Student: The target is a bacterial 2-aminomuconate deaminase: MASDATSAAHNSARAPEPVGLYPHARRAGNLLFLSGVGPRQRGQQQVPGVELSDDGSIRSYDFESQCHAVFQNVRYILEEAGARWEDLVDVTVFLTNMQADFPTYNRLYAEYFQTNQPCRTTVEVNCLPTPIAIELKCIAVVAG

The starting minibinder has 64 residues: DKVLVKFEYKDLNISIEVEYLKDRDVEYDGLKISLSWITPSLLVAFVYEDGKLSYAKSFKVEYR

A model of the two together, with the target as the first chain:
Amino acid sequence: MASDATSAAHNSARAPEPVGLYPHARRAGNLLFLSGVGPRQRGQQQVPGVELSDDGSIRSYDFESQCHAVFQNVRYILEEAGARWEDLVDVTVFLTNMQADFPTYNRLYAEYFQTNQPCRTTVEVNCLPTPIAIELKCIAVVAG
Amino acid sequence: DKVLVKFEYKDLNISIEVEYLKDRDVEYDGLKISLSWITPSLLVAFVYEDGKLSYAKSFKVEYR
């Protein structure tokens, strides 16, 4: 007898551990929902290209490094869940510095998503849970 | 069929050759550098310091 396949959690051993009680991804039917994905590295609190002040605020950062790191983490989670990059259908991008980072973000995004072109929303937020400049929320369709 | 990437990281001038569409891991003065082809025209260098990703830079490649 098949187990309930309408909702299944997926956790990658390569993507950074969640900072709260949630899985890296959850499958519901043919939809795969990824939790918010940032550029943090597994086993590390340090974010690529970030310099912090003594109070934990961001002193400076290299946006391109963070962008590549986020996309790499998304790939890890998709791979764990048996999905492909090409299965992404909707991507919401959270930036903390839209005016400064949008040109670089948009150029790199176009390189990574040139063939599948998921729906996209980009918004600016005051901050994210960790000292990062970019985070993604992704949905994929997984064929049976 | 070879691509030369050059970039600067923490006072190092790094120069690495890779074959087109072949990933490569290189040690460079105590750093681990992983070169990964994201698309046929996009190569990314991921720089690891003490096992921690510290920097990444992309290179757009026109190969014909």
């Amino acid at each position: 007898m098949a187990s309930d396949a309408t909702s299944a959690a997926h956790n990658s051993a390569r993507a950074p551990e969640p900072v709260g009680l949630y899985p890296h991804a959850r499958r519901a039917g043919n939809l795969l929902f990824l939790s918010g994905v940032g550029p943090r590295q597994r086993g590390q609190q340090q974010v690529p290209g970030v310099e912090l002040s003594d109070d934990g605020s961001i002193r400076s950062y290299d946006f391109e490094s963070q962008c590549h790191a986020v996309f790499q983490n998304v790939r890890y989670i998709l791979e764990e869940a048996g999905a492909r990059w090409e299965d992404l259908v909707d991507v919401t991008v959270f930036l903390t510095n839209m005016q400064a980072d949008f040109p670089t973000y948009n150029r790199l995004y176009a390189e990574y998503f040139q063939t599948n072109q998921p729906c996209r929303t980009t918004v600016e937020v005051n901050c994210l849970p960790t000292p990062i400049a970019i985070e993604l929320k992704c949905i994929a369709v997984v064929a049976g | 069929d070879k691509v030369l990437v050059k970039f600067e990281y923490k006072d190092l001038n790094i120069s690495i050759e890779v074959e087109y569409l072949k990933d490569r891991d290189v040690e460079y003065d105590g750093l681990k550098i992983s070169l990964s082809w994201i698309t046929p025209s996009l190569l990314v260098a991921f720089v690891y310091e003490d096992g921690k990703l510290s920097y990444a830079k992309s290179f757009k490649v026109e190969y014909r």

Where do they meet?

Tutor: Mainly where binder strands lie against target helices. The binder's Ile38 and Leu42 rest on the target's Tyr112, Val44 on His68, and Phe46 on His68 and Gln72. Binder Leu53 reaches the target's loop residues Gln41 and Pro48. All the structures and binding effects we discuss are computed estimates that experiments would need to confirm.

Student: Rate Leu42Tyr as a change to the starting binder.

Tutor: Harmful, the predictions suggest. Strand residue Leu42 fits against the target's Glu111 and Tyr112, whereas the mutant cannot be placed reliably. A longer, rigid side chain may not fit there. Leucine stays.

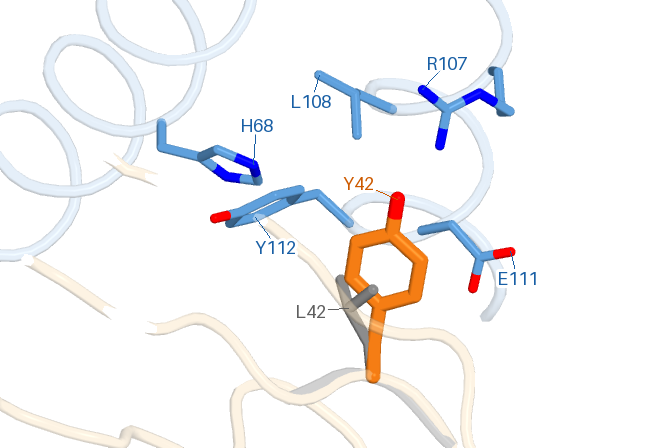
Leu42Tyr overlaid on the earlier pose near target Glu111 and Tyr112, with the old side chain gray, the new orange and target residues blue. Throughout, dashed lines are the polar contacts of just the one model drawn; the description keeps to bonds found in a majority of the models.

Student: How do Thr39Tyr and Lys60Leu together affect the bound state?

Tutor: It is predicted to be stabilised. Loop residue Thr39 only grazes the target, while tyrosine lies against its Trp85, Tyr112 and Thr115 and hydrogen-bonds to its Glu111 backbone. Strand position 60 trades a salt bridge with Glu111 for packing against target Gln114. The ring plausibly buries more surface, though neither substitution is tested alone. This becomes the working design, the baseline for comparison.

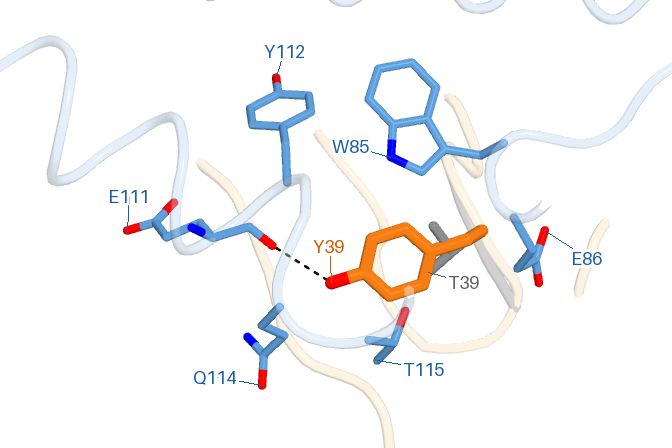
Thr39Tyr near target Trp85, Glu111, Tyr112 and Thr115, with the old binder overlaid on the new pose.

Student: I need a binder at least as good as the working design. Does Phe46Asn clear that bar?

Tutor: No, it is predicted to fall far short. The strand loses the ring that covers target His68 and Gln72, and no dependable binding arrangement emerges. Small, polar asparagine probably cannot replace that broad surface.

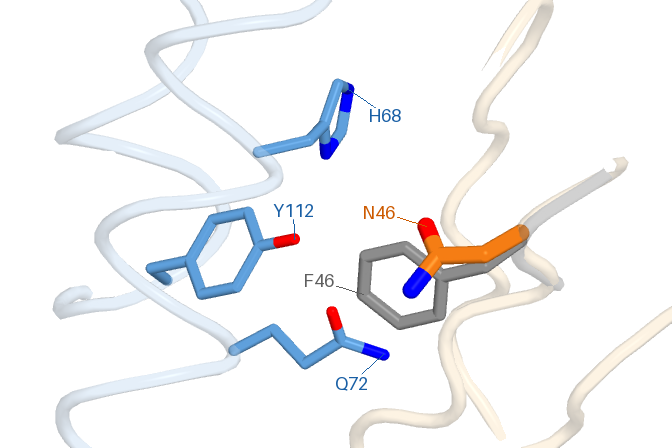
Phe46Asn overlaid on the earlier pose, beside target His68, Gln72 and Tyr112.

Student: Assess whether Ser36Trp with Tyr39Met damages binding.

Tutor: It does; predicted binding suffers. At strand position 36, tryptophan covers target Gln72, Arg75 and Tyr76, which serine hardly reaches. But Met39, though still touching target Tyr112, lacks tyrosine's contact with Trp85 and its backbone hydrogen bond. That loss may outweigh the gain, or tryptophan may be too bulky. Neither is kept.

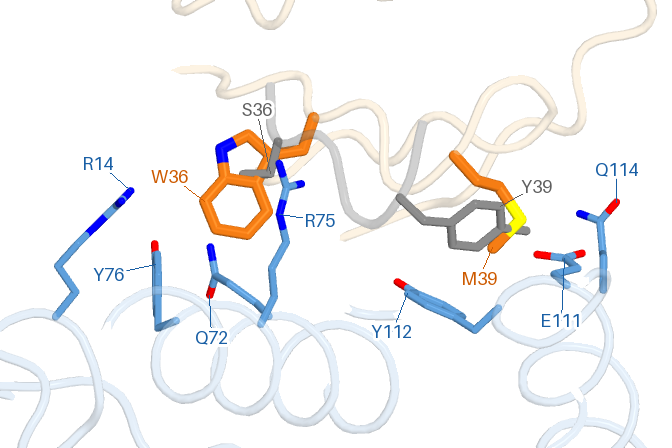
Ser36Trp and Tyr39Met with target Gln72, Arg75, Tyr76, Tyr112 and Gln114.

Student: Hypothetically, would Ile38Arg with Ala56Glu make binding worse or better?

Tutor: Far worse, by the predictions. Both are strand positions: Ile38 nestles against target Arg75, Trp85 and Tyr112, and Ala56 against His68. The mutant has no trustworthy pose. Burying charges is probably costly, especially an arginine beside Arg75, but either substitution could be responsible.

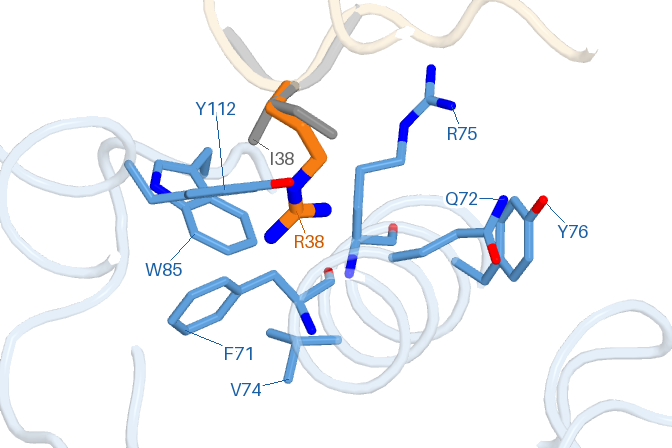
Ile38Arg overlaid on the earlier pose, among target Arg75, Trp85 and Tyr112.

Student: How do you rate Asp23Thr with Ile38Val?

Tutor: Most likely harmful to binding, as modelled. The binder's loop residue 23 loses its salt bridge to target Arg75. Valine, a carbon shorter than isoleucine, keeps target Tyr112 but no longer reaches Arg75 or Trp85. Either loss could matter.

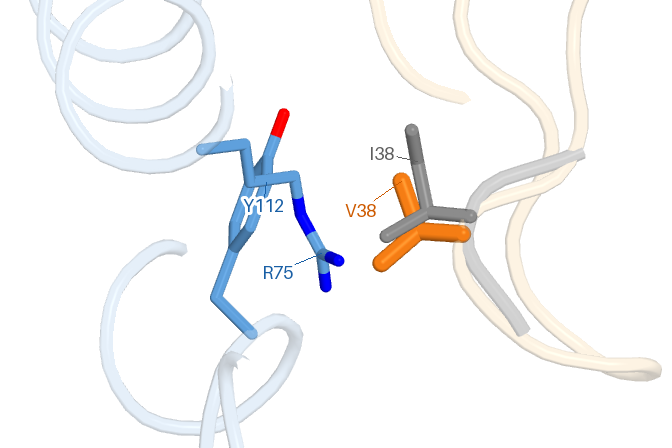
Ile38Val near target Arg75 and Tyr112, with the old binder overlaid on the new pose.

Student: How would you characterise the impact of Ile38Phe on the bound state?

Tutor: The computed bound state is stabilised. Phenylalanine touches the same target residues, Arg75, Trp85 and Tyr112, but a flat ring may fit better among aromatic side chains and arginine's planar tip. Nearby contacts shift: binder Ser41 gains a hydrogen bond to target Gln114, while binder Asp23 loses its salt bridge. Phe38 joins the working design.

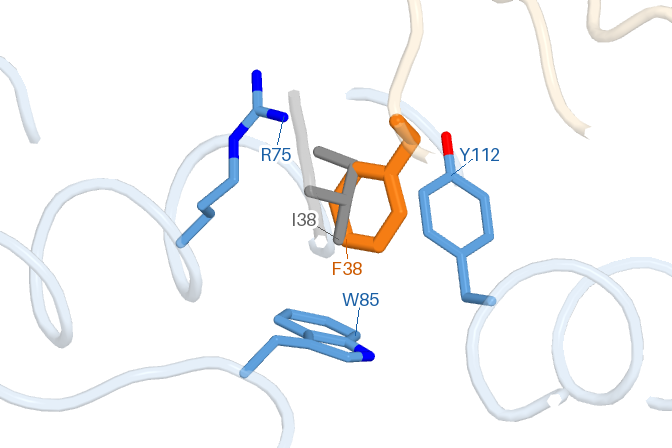
Ile38Phe among target Arg75, Trp85 and Tyr112.

Student: Is the Leu53Phe mutant at least as good as that design?

Tutor: Yes, it roughly matches it in predicted binding. This strand residue keeps target Gln41 and Pro48 and adds Ser65 and Ala69. Hydrogen bonds from binder Tyr39 and Ser41 disappear, perhaps offsetting the extra packing. With no clear gain, Leu53 stays.

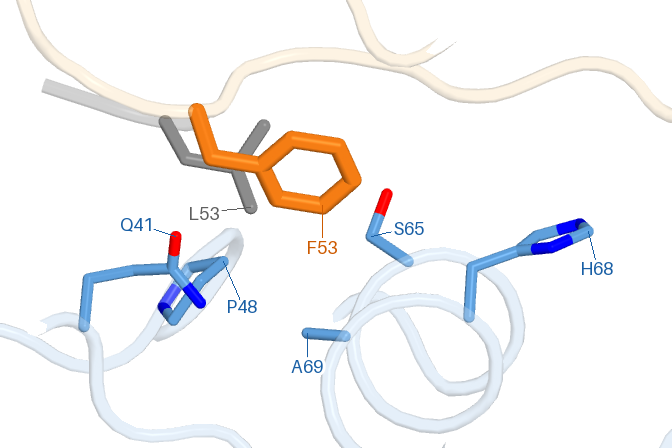
Leu53Phe with target Gln41, Pro48, Ser65 and Ala69.

Student: Does Phe46Leu damage binding?

Tutor: It does; computed binding suffers badly. Leucine touches target Gln72 but loses His68, and the backbone hydrogen bonds from binder Ala56 and Ser58 to target Ser65 and His68 go too. Being hydrophobic is apparently not enough at position 46.

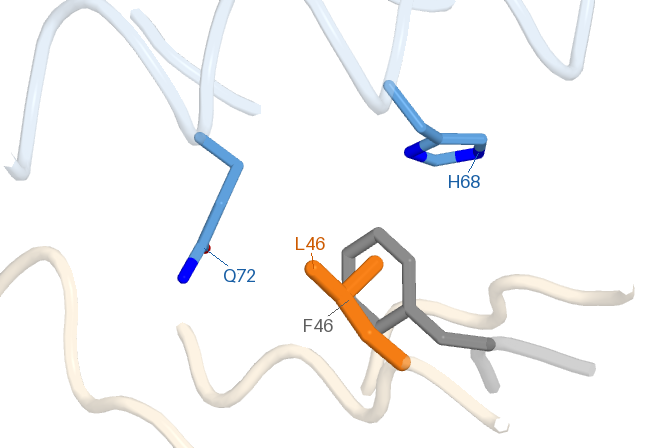
Phe46Leu beside target His68 and Gln72.

Student: Would Ser36Met make the binder worse or better?

Tutor: Better, according to the predictions. Serine has no lasting contact, whereas methionine extends across target Gln72, Arg75 and Tyr76, and binder Asp23 regains its salt bridge. Tryptophan reaches that patch too, so either methionine's flexibility suits it better or Tyr39Met is the liability in the earlier pair. Met36 is carried forward.

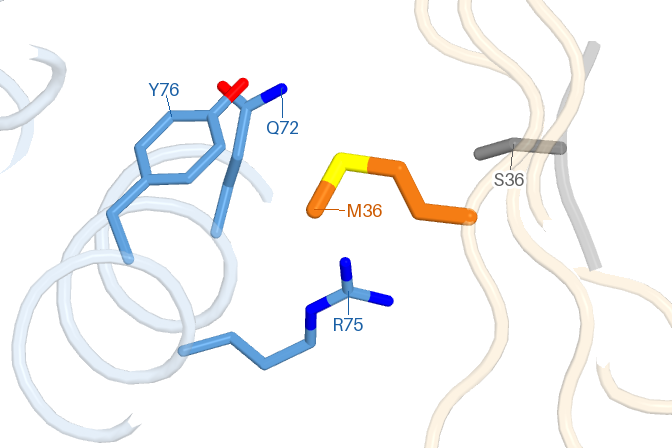
Ser36Met with target Gln72, Arg75 and Tyr76.

Student: Rate Asp23Asn combined with Phe46Leu.

Tutor: Very harmful, the modelling suggests. The pair removes both the charge that pairs with target Arg75 and the ring over His68 and Gln72, leaving no convincing pose. Phe46Leu alone fares badly, so this says little about Asp23.

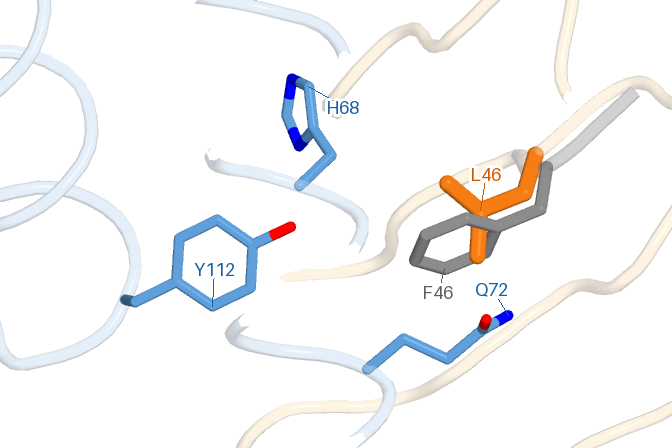
Phe46Leu near target His68, Gln72 and Tyr112.

Student: What do Phe38Met and Lys52Arg do to the bound state?

Tutor: They are expected to destabilise it. Met38 retains target Arg75, Trp85 and Tyr112 but misses Phe71, which Phe38 now reaches. Strand residue 52 exchanges packing against target Gln44 for a hydrogen bond to Gln46. Poorer filling of the aromatic pocket is a plausible cause, though Arg52 may contribute.

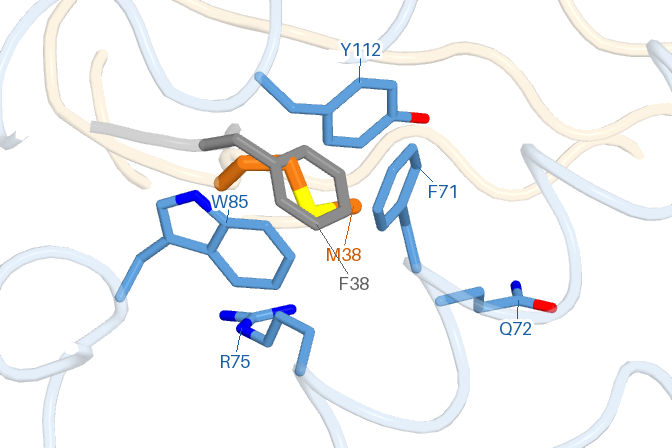
Phe38Met among target Phe71, Arg75, Trp85 and Tyr112.

Student: Does Tyr48Asn clear the bar set by the working design?

Tutor: No, its predicted binding falls well below it. From its strand, Tyr48 hydrogen-bonds to target Gln72; with asparagine, the binder's placement becomes uncertain. Asparagine can form hydrogen bonds too, but is probably too short to span this gap.

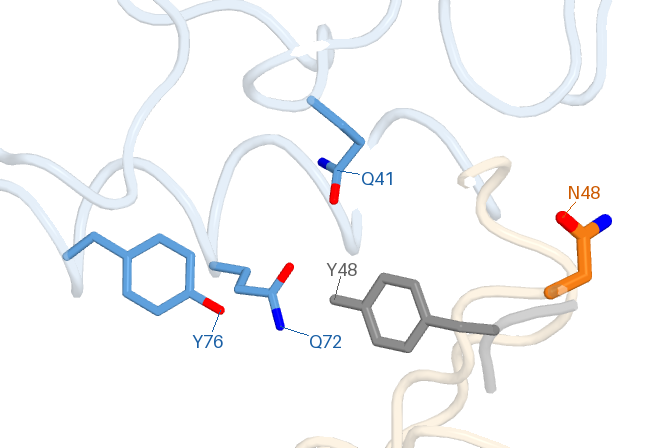
Tyr48Asn with target Gln41, Gln72 and Tyr76.

Student: Assess whether Asp23Gly with Leu53Ala hurts binding.

Tutor: It does, severely, in the predictions. Glycine gives up the salt bridge to target Arg75 and may loosen the binder's loop. Ala53 still touches target Gln41 and Pro48 but no longer Ala69, perhaps leaving a gap. The two effects cannot be separated.

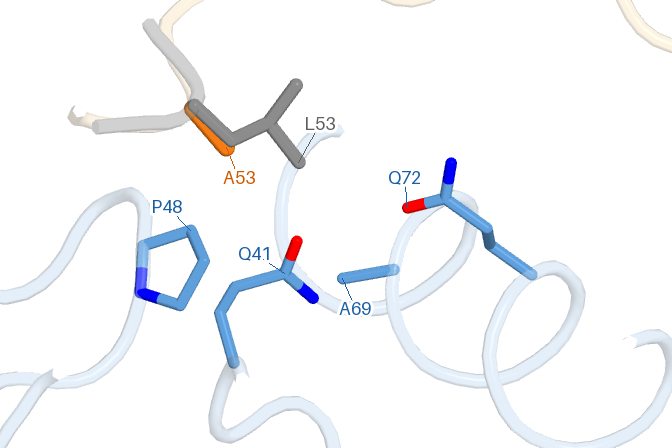
Leu53Ala near target Gln41, Pro48 and Ala69.

Student: Would Leu53Tyr with Tyr63Arg bind worse or better?

Tutor: Better, as computed. Tyr53 keeps target Gln41, Pro48 and Ala69, and adds both packing against Ser65 and a hydrogen bond to its backbone. Since phenylalanine here is about neutral, the hydroxyl may make the difference. Binder loop residue 63 makes no persistent contact in either form, though an indirect effect remains possible. Both enter the working design.

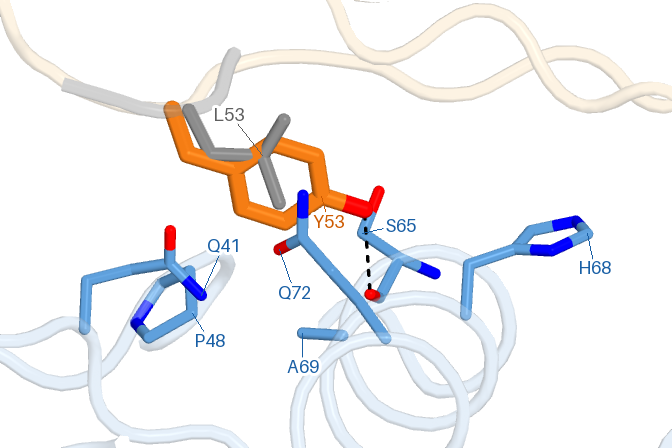
Leu53Tyr with target Gln41, Pro48, Ser65 and Ala69.

Student: How do you rate Phe46Met with Tyr53Phe?

Tutor: Strongly harmful to predicted binding. Phe53 loses the hydrogen bond to target Ser65 and the contact with Ala69. Met46 still touches target His68 and Gln72, so the contacts alone hardly explain so large a drop. A flexible chain may cover them less well than a ring.

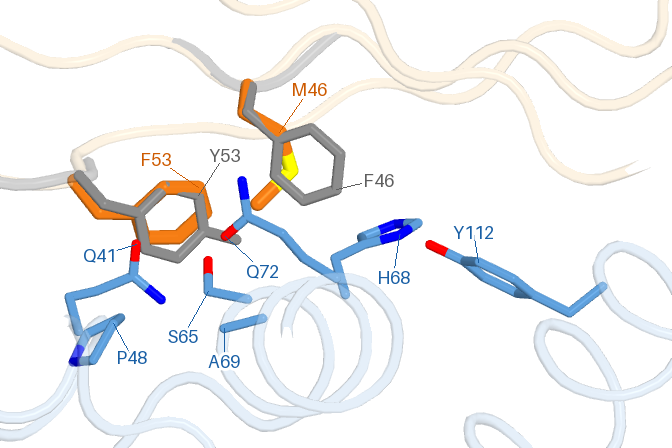
Phe46Met and Tyr53Phe with target Ser65, His68, Ala69 and Gln72.

Student: How does Phe46Leu alone affect the bound state of this working design?

Tutor: The modelled complex is destabilised. This time leucine keeps target His68 and loses Gln72, which also loses its hydrogen bond from binder Tyr48. Leucine seems able to cover either partner, but not both together.

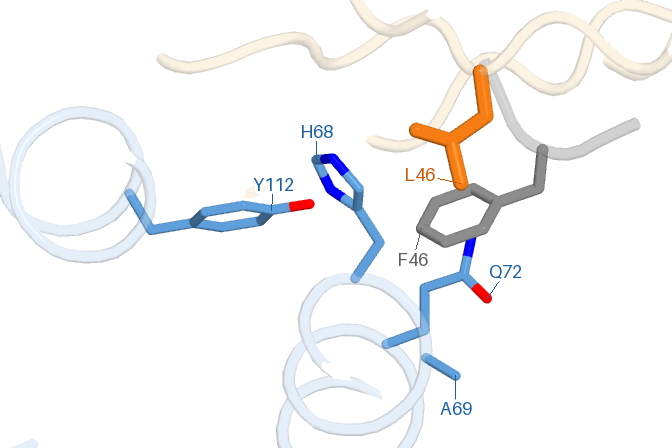
Phe46Leu beside target His68, Ala69, Gln72 and Tyr112.

Student: Does Gly51Gln at least match the working design?

Tutor: No, it is expected to bind far less well. Loop residue Gly51 hydrogen-bonds through its backbone to target Gln44, and the mutant has no reliable placement. Glutamine has the same backbone groups, so the loop may need a bend that only glycine adopts easily.

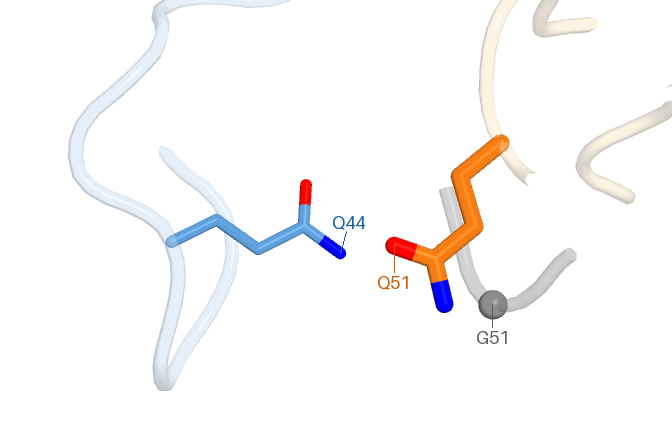
Gly51Gln overlaid on the earlier pose, near target Gln44.

Student: Which design comes out best overall?

Tutor: The one carrying Ser36Met, Ile38Phe, Thr39Tyr, Leu53Tyr, Lys60Leu and Tyr63Arg. It is predicted to bind far better than the start, with a confidently modelled interface: DKVLVKFEYKDLNISIEVEYLKDRDVEYDGLKISLMWFYPSLLVAFVYEDGKYSYAKSFLVERR

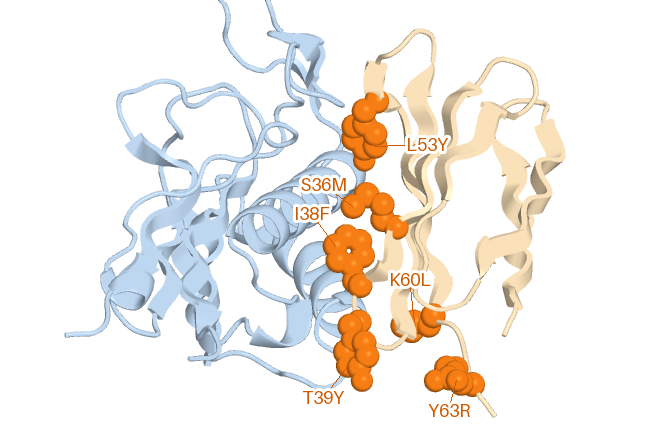
The final complex, with the target pale blue, the binder pale orange and the substituted side chains as orange spheres.

Student: What does this target want from a binder?

Tutor: The predictions favor aromatic rings on strands facing its helices: Phe46 across target His68 and Gln72, and Phe38 among Phe71, Arg75, Trp85 and Tyr112. Beside them, they favor flexible Met36 over target Gln72, Arg75 and Tyr76, and leucine rather than tyrosine at binder position 42.

Tyrosine appears to suit places needing both reach and a hydrogen bond, with Tyr48 bonding to target Gln72 and Tyr53 to the Ser65 backbone. The binder's Tyr53, Tyr39 and Leu60 are supported only through paired substitutions, as is keeping Asp23 opposite target Arg75.

The predictions argue against replacing the binder's Gly51, removing the ring at 46 or shortening Tyr48. Less certainly, because those substitutions come in pairs, they also disfavor smaller side chains at 38 and 53, and charges at the packed positions 38 and 56.